Nanobody design against an ArsR family transcriptional regulator from Aquificaceae

The starting design is a 126-residue nanobody (VHH) that meets its target, an ArsR family transcriptional regulator from Aquificaceae, mainly through CDR2 and CDR3. Nothing here was tested at the bench: all structures and binding effects are computed.

Target sequence, possibly one domain of the protein: MDCKELARIFYALSEPKRLCMVKLLLEREELCVCDFMRIFKESQPKISFHLKVLREAGLVTSQKRGKWNYYRLNKEAPVIPCVEKLLKDVKLEEKIQLEVKR

Starting design: QVQLQESGGGLVQAGGSLRLSCAASGGTFIPGRMAWFRQAPGKAREFAAGINLFDGEIDYEDSVKGRFTISRDNAKNTMYLQMNSLKPEDTAVYYCAASLLAGGGKLSTEKFYDYWGKGTQVTVSS

Numbering is sequential along each chain and follows no antibody scheme. Residues belong to the nanobody unless marked as the target's. In CDR2, Asn52 and Asp55 hydrogen bond to target Tyr70, while Phe54 rests on target Cys34 and Trp68. The CDR3 backbone from Leu100 to Gly104 hydrogen bonds to target Arg38, Asp35 and Glu30. Further along, Phe112 lies against target Arg28 and Glu29, and Asp114 forms a salt bridge with that arginine. The starting design serves as the first lead.

The first mutant changes Tyr115 to His, at a CDR3 position that leans on target Lys101. Affinity is expected to stay about the same, and the substitution is not kept. The histidine hydrogen bonds to the backbone of target Lys101 and Arg102, perhaps an even trade for the tyrosine's packing.

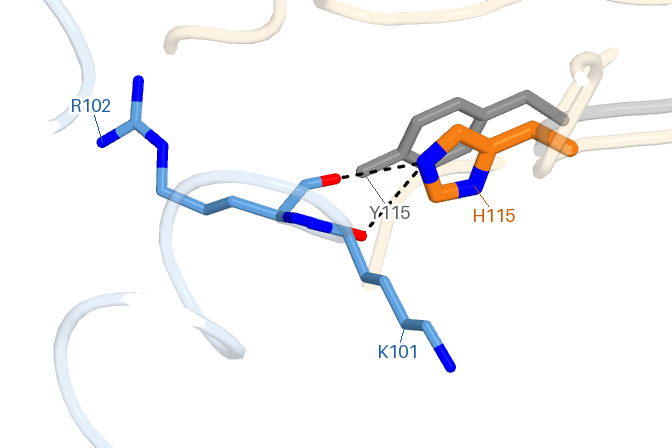
Tyr115 to His beside target Lys101 and Arg102, with the old side chain gray, the new one orange and target residues blue. In every panel, a dashed line is a polar contact in that particular model; the text follows the consensus of the predictions, so the two can differ.

Asp55 to Tyr replaces a CDR2 hydrogen bond partner of target Tyr70. This is predicted to destabilize the complex, so the lead stands. The new ring lies against target Arg65 and Tyr70, but the hydrogen bond is gone. The strand surface here may be poorly suited to so large a side chain.

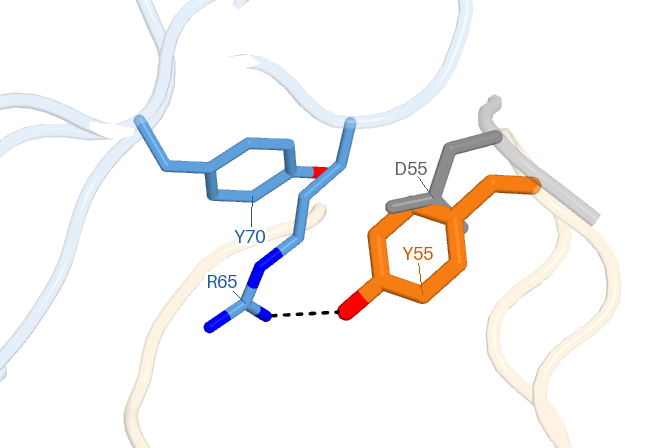
Asp55 to Tyr near target Arg65 and Tyr70.

Asn52 to Val with Asp55 to Glu alters both residues that hydrogen bond to target Tyr70. The predicted effect is neutral, and neither is retained. Val52 only grazes that tyrosine, Glu55 brushes the target from Arg65 to Tyr70, and Phe54 loses its packing. The contacts do not explain why these losses cost so little.

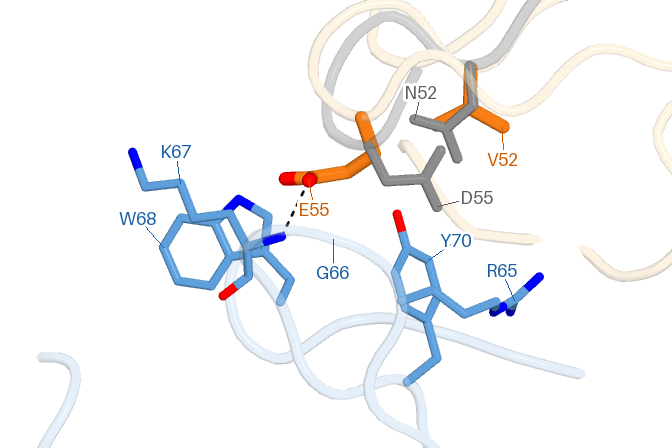
Asn52 to Val and Asp55 to Glu with target Arg65, Gly66, Lys67, Trp68 and Tyr70.

Next come Ile30 to Met in CDR1 and Gly105 to Tyr in CDR3. The isoleucine just reaches target Arg38, and the glycine skims target Arg28, Glu29, Glu30 and Arg72. The pair is expected to reduce affinity and is dropped. Met30 makes a backbone hydrogen bond to target Arg38, and Tyr105 settles against target Arg72. Losing a flexible glycine might outweigh these gains, though either substitution could be responsible.

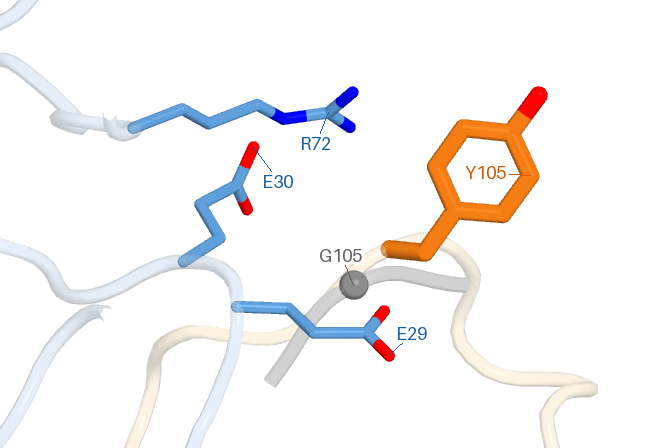
Gly105 to Tyr near target Glu29, Glu30 and Arg72.

Asp55 to Phe removes the aspartate's bond to target Tyr70, and the accompanying Gly104 to Ser adds a side chain where the backbone pairs with that of target Glu30. The predicted effect is negative, and both are set aside. The mutant cannot be placed reliably on the target, so there are no new contacts to interpret.

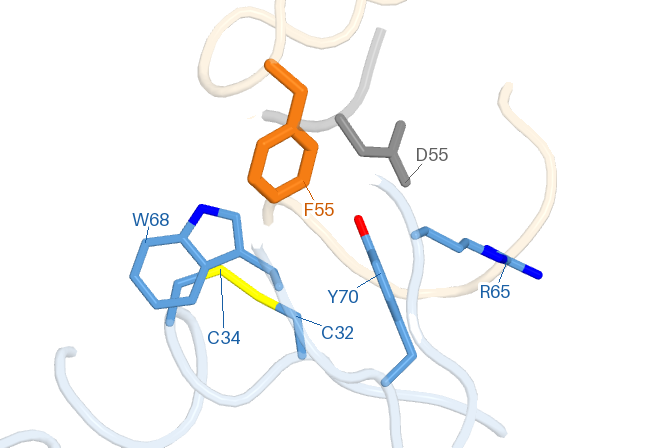
Asp55 to Phe with target Cys32, Cys34, Arg65, Trp68 and Tyr70.

Asp55 to Tyr with Gly104 to Val changes the same partners of target Tyr70 and Glu30. Together they are predicted to destabilize the complex greatly, leaving the lead as it is. Again the pose is uncertain. Tyr55 alone does less harm, which suggests that a branched side chain at 104 disturbs the close backbone pairing.

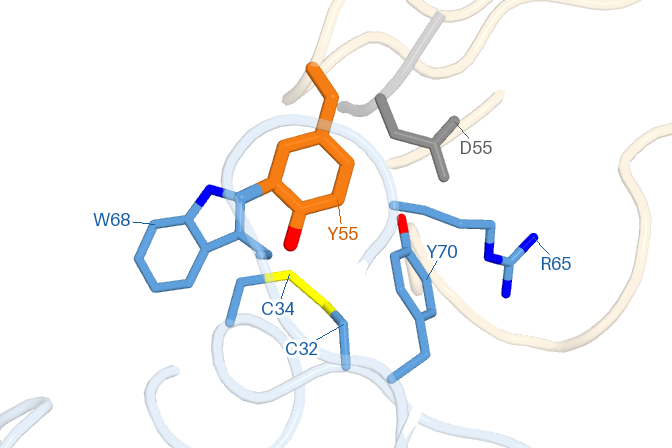
Asp55 to Tyr, from the mutant that also carries Val104, with target Cys32, Cys34, Arg65, Trp68 and Tyr70.

Gly104 to Arg and Gly105 to Ser replace neighbouring glycines that run along the target around Glu30. A large reduction in affinity is expected, and the mutant is discarded. No dependable binding mode emerges. Glycine allows tight turns and close backbone approach, and this loop probably needs one or both.

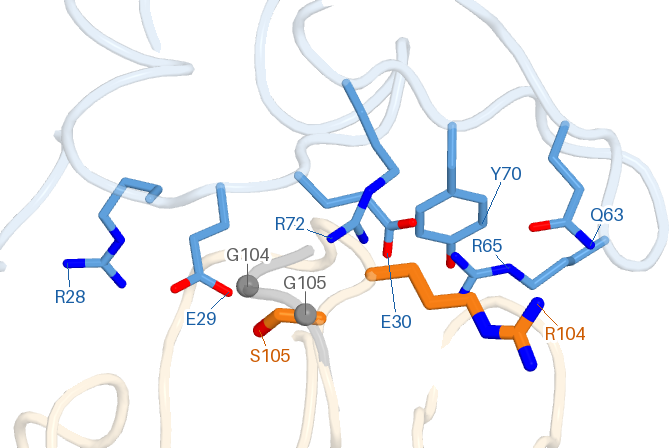
Gly104 to Arg and Gly105 to Ser, overlaid on the lead's pose, near target Arg28, Glu29, Glu30, Arg65, Tyr70 and Arg72.

Leu100 to Trp is paired with Phe112 to Tyr. The leucine's backbone bonds to target Arg38, while the phenylalanine covers target Arg28 and Glu29 and bonds to that arginine through its backbone. This mutant is predicted to stabilize the complex and becomes the current lead. The earlier contacts persist, Trp100 adds packing against target Arg38 and Arg102, and Tyr112 adds a hydrogen bond to target Glu29. An indole suits the flat, charged end of arginine, and a hydroxyl suits glutamate, so either may contribute.

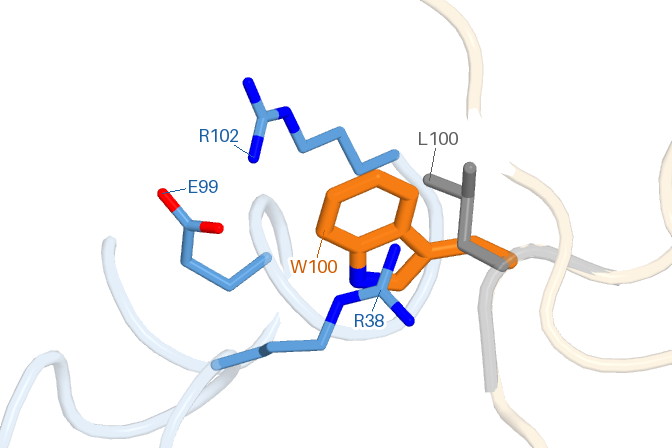
Leu100 to Trp with target Arg38, Glu99 and Arg102.

Phe54 to Asp and Tyr112 to Ile remove the rings that now sit on target Cys34, Arg38 and Trp68 and on target Arg28 and Glu29, respectively. The predicted effect is strongly negative, so both rings stay. Asp54 hydrogen bonds to target Tyr70 and the backbone of target Lys67, but Ile112 finds no lasting partner, and Ile30, Asn52 and Asp55 lose their hydrogen bonds. The new polar contacts apparently cannot replace the lost packing.

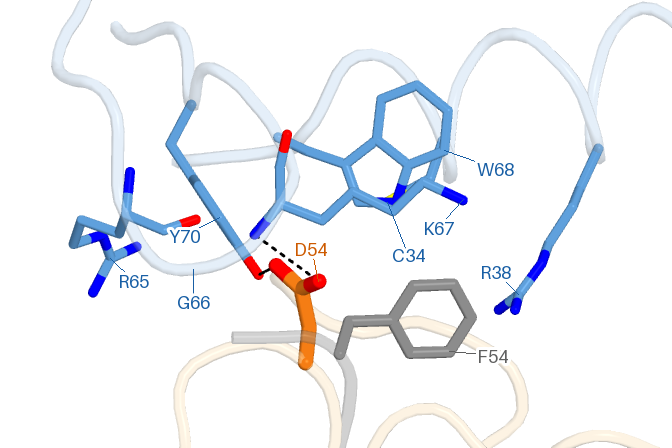
Phe54 to Asp with target Cys34, Arg38, Arg65, Gly66, Lys67, Trp68 and Tyr70.

Another mutant combines Asp55 to Phe with Leu101 to His. In the current lead the aspartate contacts target Arg65 and Tyr70, and the leucine nestles against target Asp35 and Ile39. The combination is expected to reduce affinity sharply and is not adopted. Its position on the target is unresolved. A polar ring beside target Ile39, bulk at 55, or both could be the cause.

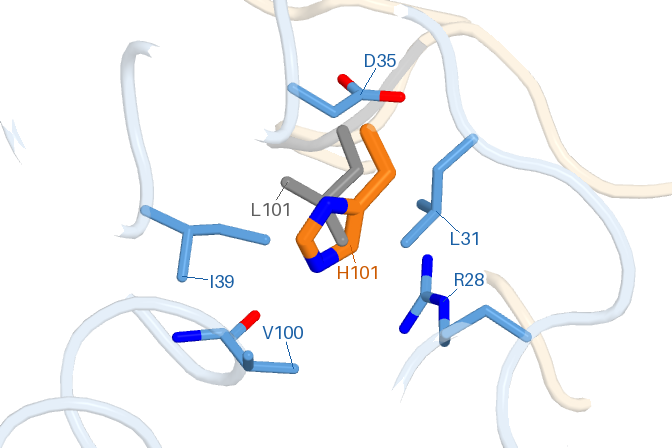
Leu101 to His, overlaid on the lead's pose, with target Arg28, Leu31, Asp35, Ile39 and Val100.

Ile30 to Ser and Asp55 to Ser shrink a residue whose backbone bonds to target Arg38 and one that bonds to target Tyr70. Little change in affinity is predicted, and the current lead remains. Ser30 preserves the backbone bond, while Ser55 touches target Arg65 without bonding to the tyrosine. Neither original side chain seems essential.

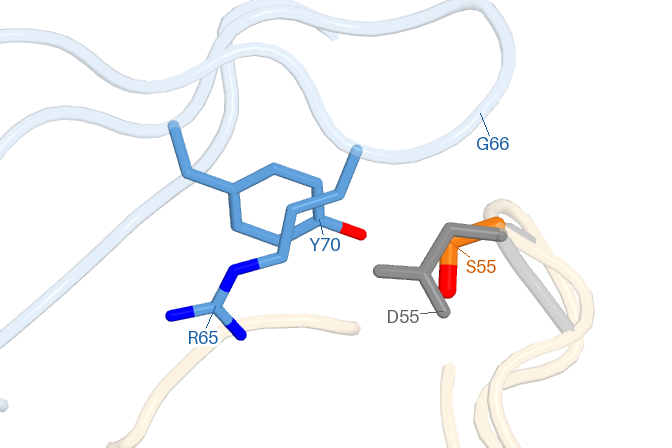
Asp55 to Ser near target Arg65, Gly66 and Tyr70.

Phe29 to Tyr adds a hydroxyl to a CDR1 residue with no consistent target contact. It is expected to enhance affinity and is carried forward. Tyr29 reaches target Arg102, although Phe54 slips off target Trp68. The more polar ring may be a better neighbour for the arginine.

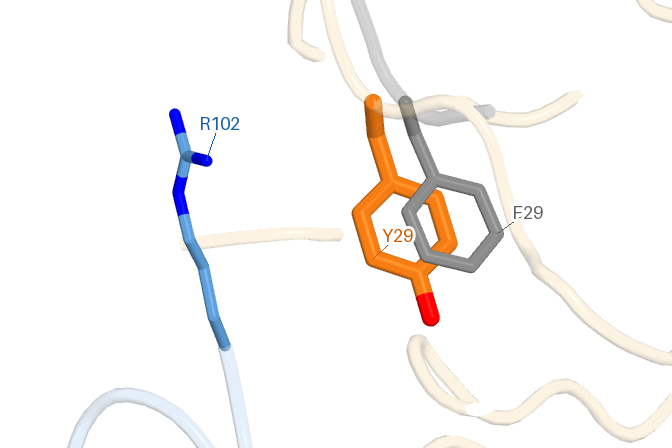
Phe29 to Tyr beside target Arg102.

Phe54 to Pro with Asp55 to Ser reworks CDR2, where the phenylalanine lies on target Cys34 and Arg38 and the aspartate bonds to target Tyr70. The predicted effect is positive, making this the current lead. Pro54 fits against target Cys34 and Trp68, and Ser55 against target Arg65 and Tyr70. Asn52 now packs against that tyrosine, and the Gly103 backbone gains a bond to target Arg28 as Asp114 loses its salt bridge. Proline may stiffen the loop while compact side chains let it sit closer, but neither substitution is tested alone.

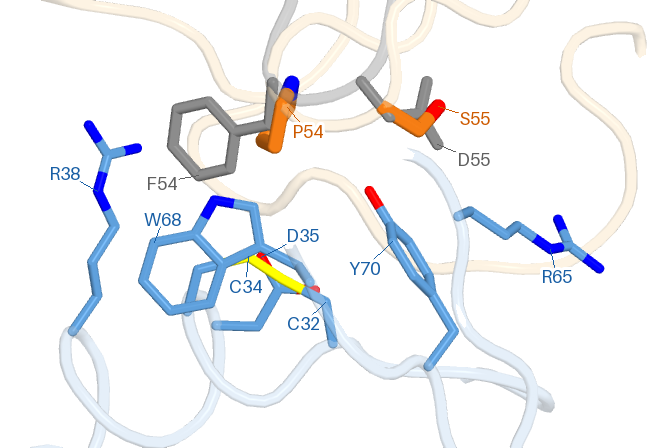
Phe54 to Pro and Asp55 to Ser with target Cys32, Cys34, Asp35, Arg38, Arg65, Trp68 and Tyr70.

Ser55 to Phe and Ala102 to Ser enlarge the residue facing target Arg65 and Tyr70 and one whose backbone bonds to target Asp35. They are predicted to destabilize the complex severely and are left behind. Both positions keep their partners, and Ser102 adds a hydrogen bond to target Tyr70. However, Asn52 loses its packing on that tyrosine, Gly103 its bond to target Arg28, and Asp114 its contact with target Lys101. The extra bulk may push the loops out of place.

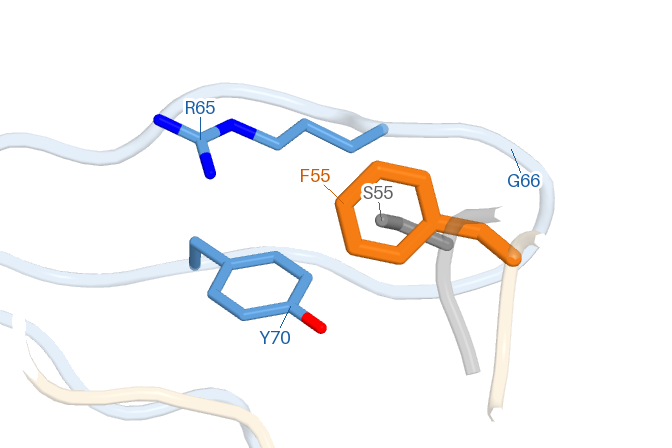
Ser55 to Phe near target Arg65, Gly66 and Tyr70.

Ser55 to Asp and Tyr112 to Phe restore starting residues where the serine meets target Arg65 and Tyr70 and the tyrosine bonds to target Arg28 and Glu29. Affinity is expected to fall, so the current lead holds. Asp55 regains its bond to target Tyr70, but Phe112 only packs, and the recent gains at Asn52 and Gly103 disappear. This is consistent with a useful hydroxyl at 112, without isolating it.

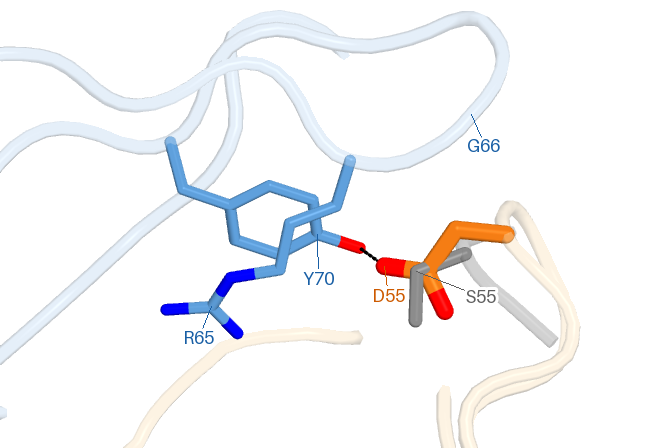
Ser55 to Asp near target Arg65, Gly66 and Tyr70.

Glu57 to Pro removes a CDR2 salt bridge with target Arg65, while Tyr112 to Asn removes the ring over target Arg28 and Glu29. The predicted effect is large and negative, and neither is kept. Pro57 still touches target Arg65, but Asn112 makes no stable contact, and Asn52, Pro54 and Ser55 each lose packing. Both lobes of the interface probably suffer.

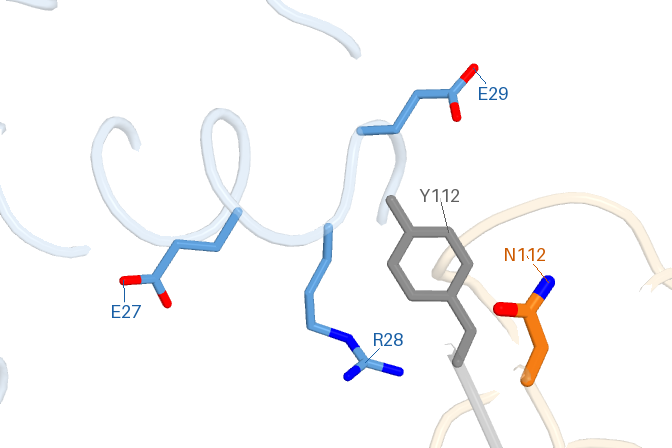
Tyr112 to Asn with target Glu27, Arg28 and Glu29.

The best design overall carries Phe29 to Tyr, Phe54 to Pro, Asp55 to Ser, Leu100 to Trp and Phe112 to Tyr. It is predicted to bind far better than the start, with a confidently modelled interface, although Tyr29 is no longer among its clear contacts.

Final design: QVQLQESGGGLVQAGGSLRLSCAASGGTYIPGRMAWFRQAPGKAREFAAGINLPSGEIDYEDSVKGRFTISRDNAKNTMYLQMNSLKPEDTAVYYCAASWLAGGGKLSTEKYYDYWGKGTQVTVSS

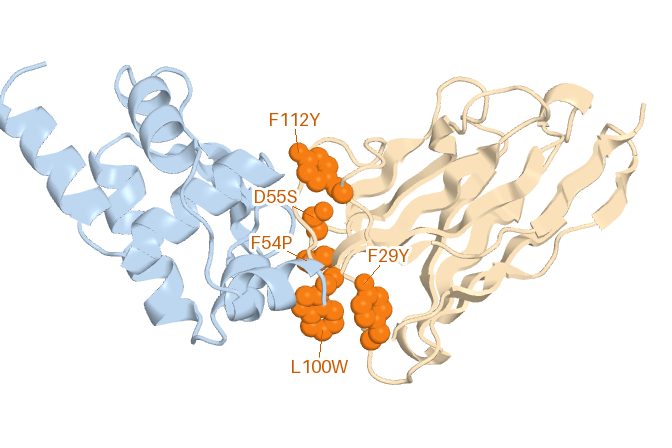
The final complex, with the target pale blue, the nanobody pale orange and side chains that differ from the start as orange spheres.

Against this target, the predictions favor a CDR3 that bonds through its backbone to target Arg28, Glu30, Asp35 and Arg38, with glycines kept at 103 to 105 and a hydrophobic Leu101 beside target Ile39. They favor aromatic rings on either side: Trp100 against target Arg38 and Arg102, and Tyr112 across target Arg28 and Glu29, with Tyr29 helping from CDR1. In CDR2 they favor compact Pro54 against target Cys34 and Trp68, small Ser55 beside target Tyr70, and Glu57 paired with target Arg65. They argue against aromatic residues at 55, side chains at 104 or 105, and loss of the ring at 112, though most of that evidence comes from paired substitutions.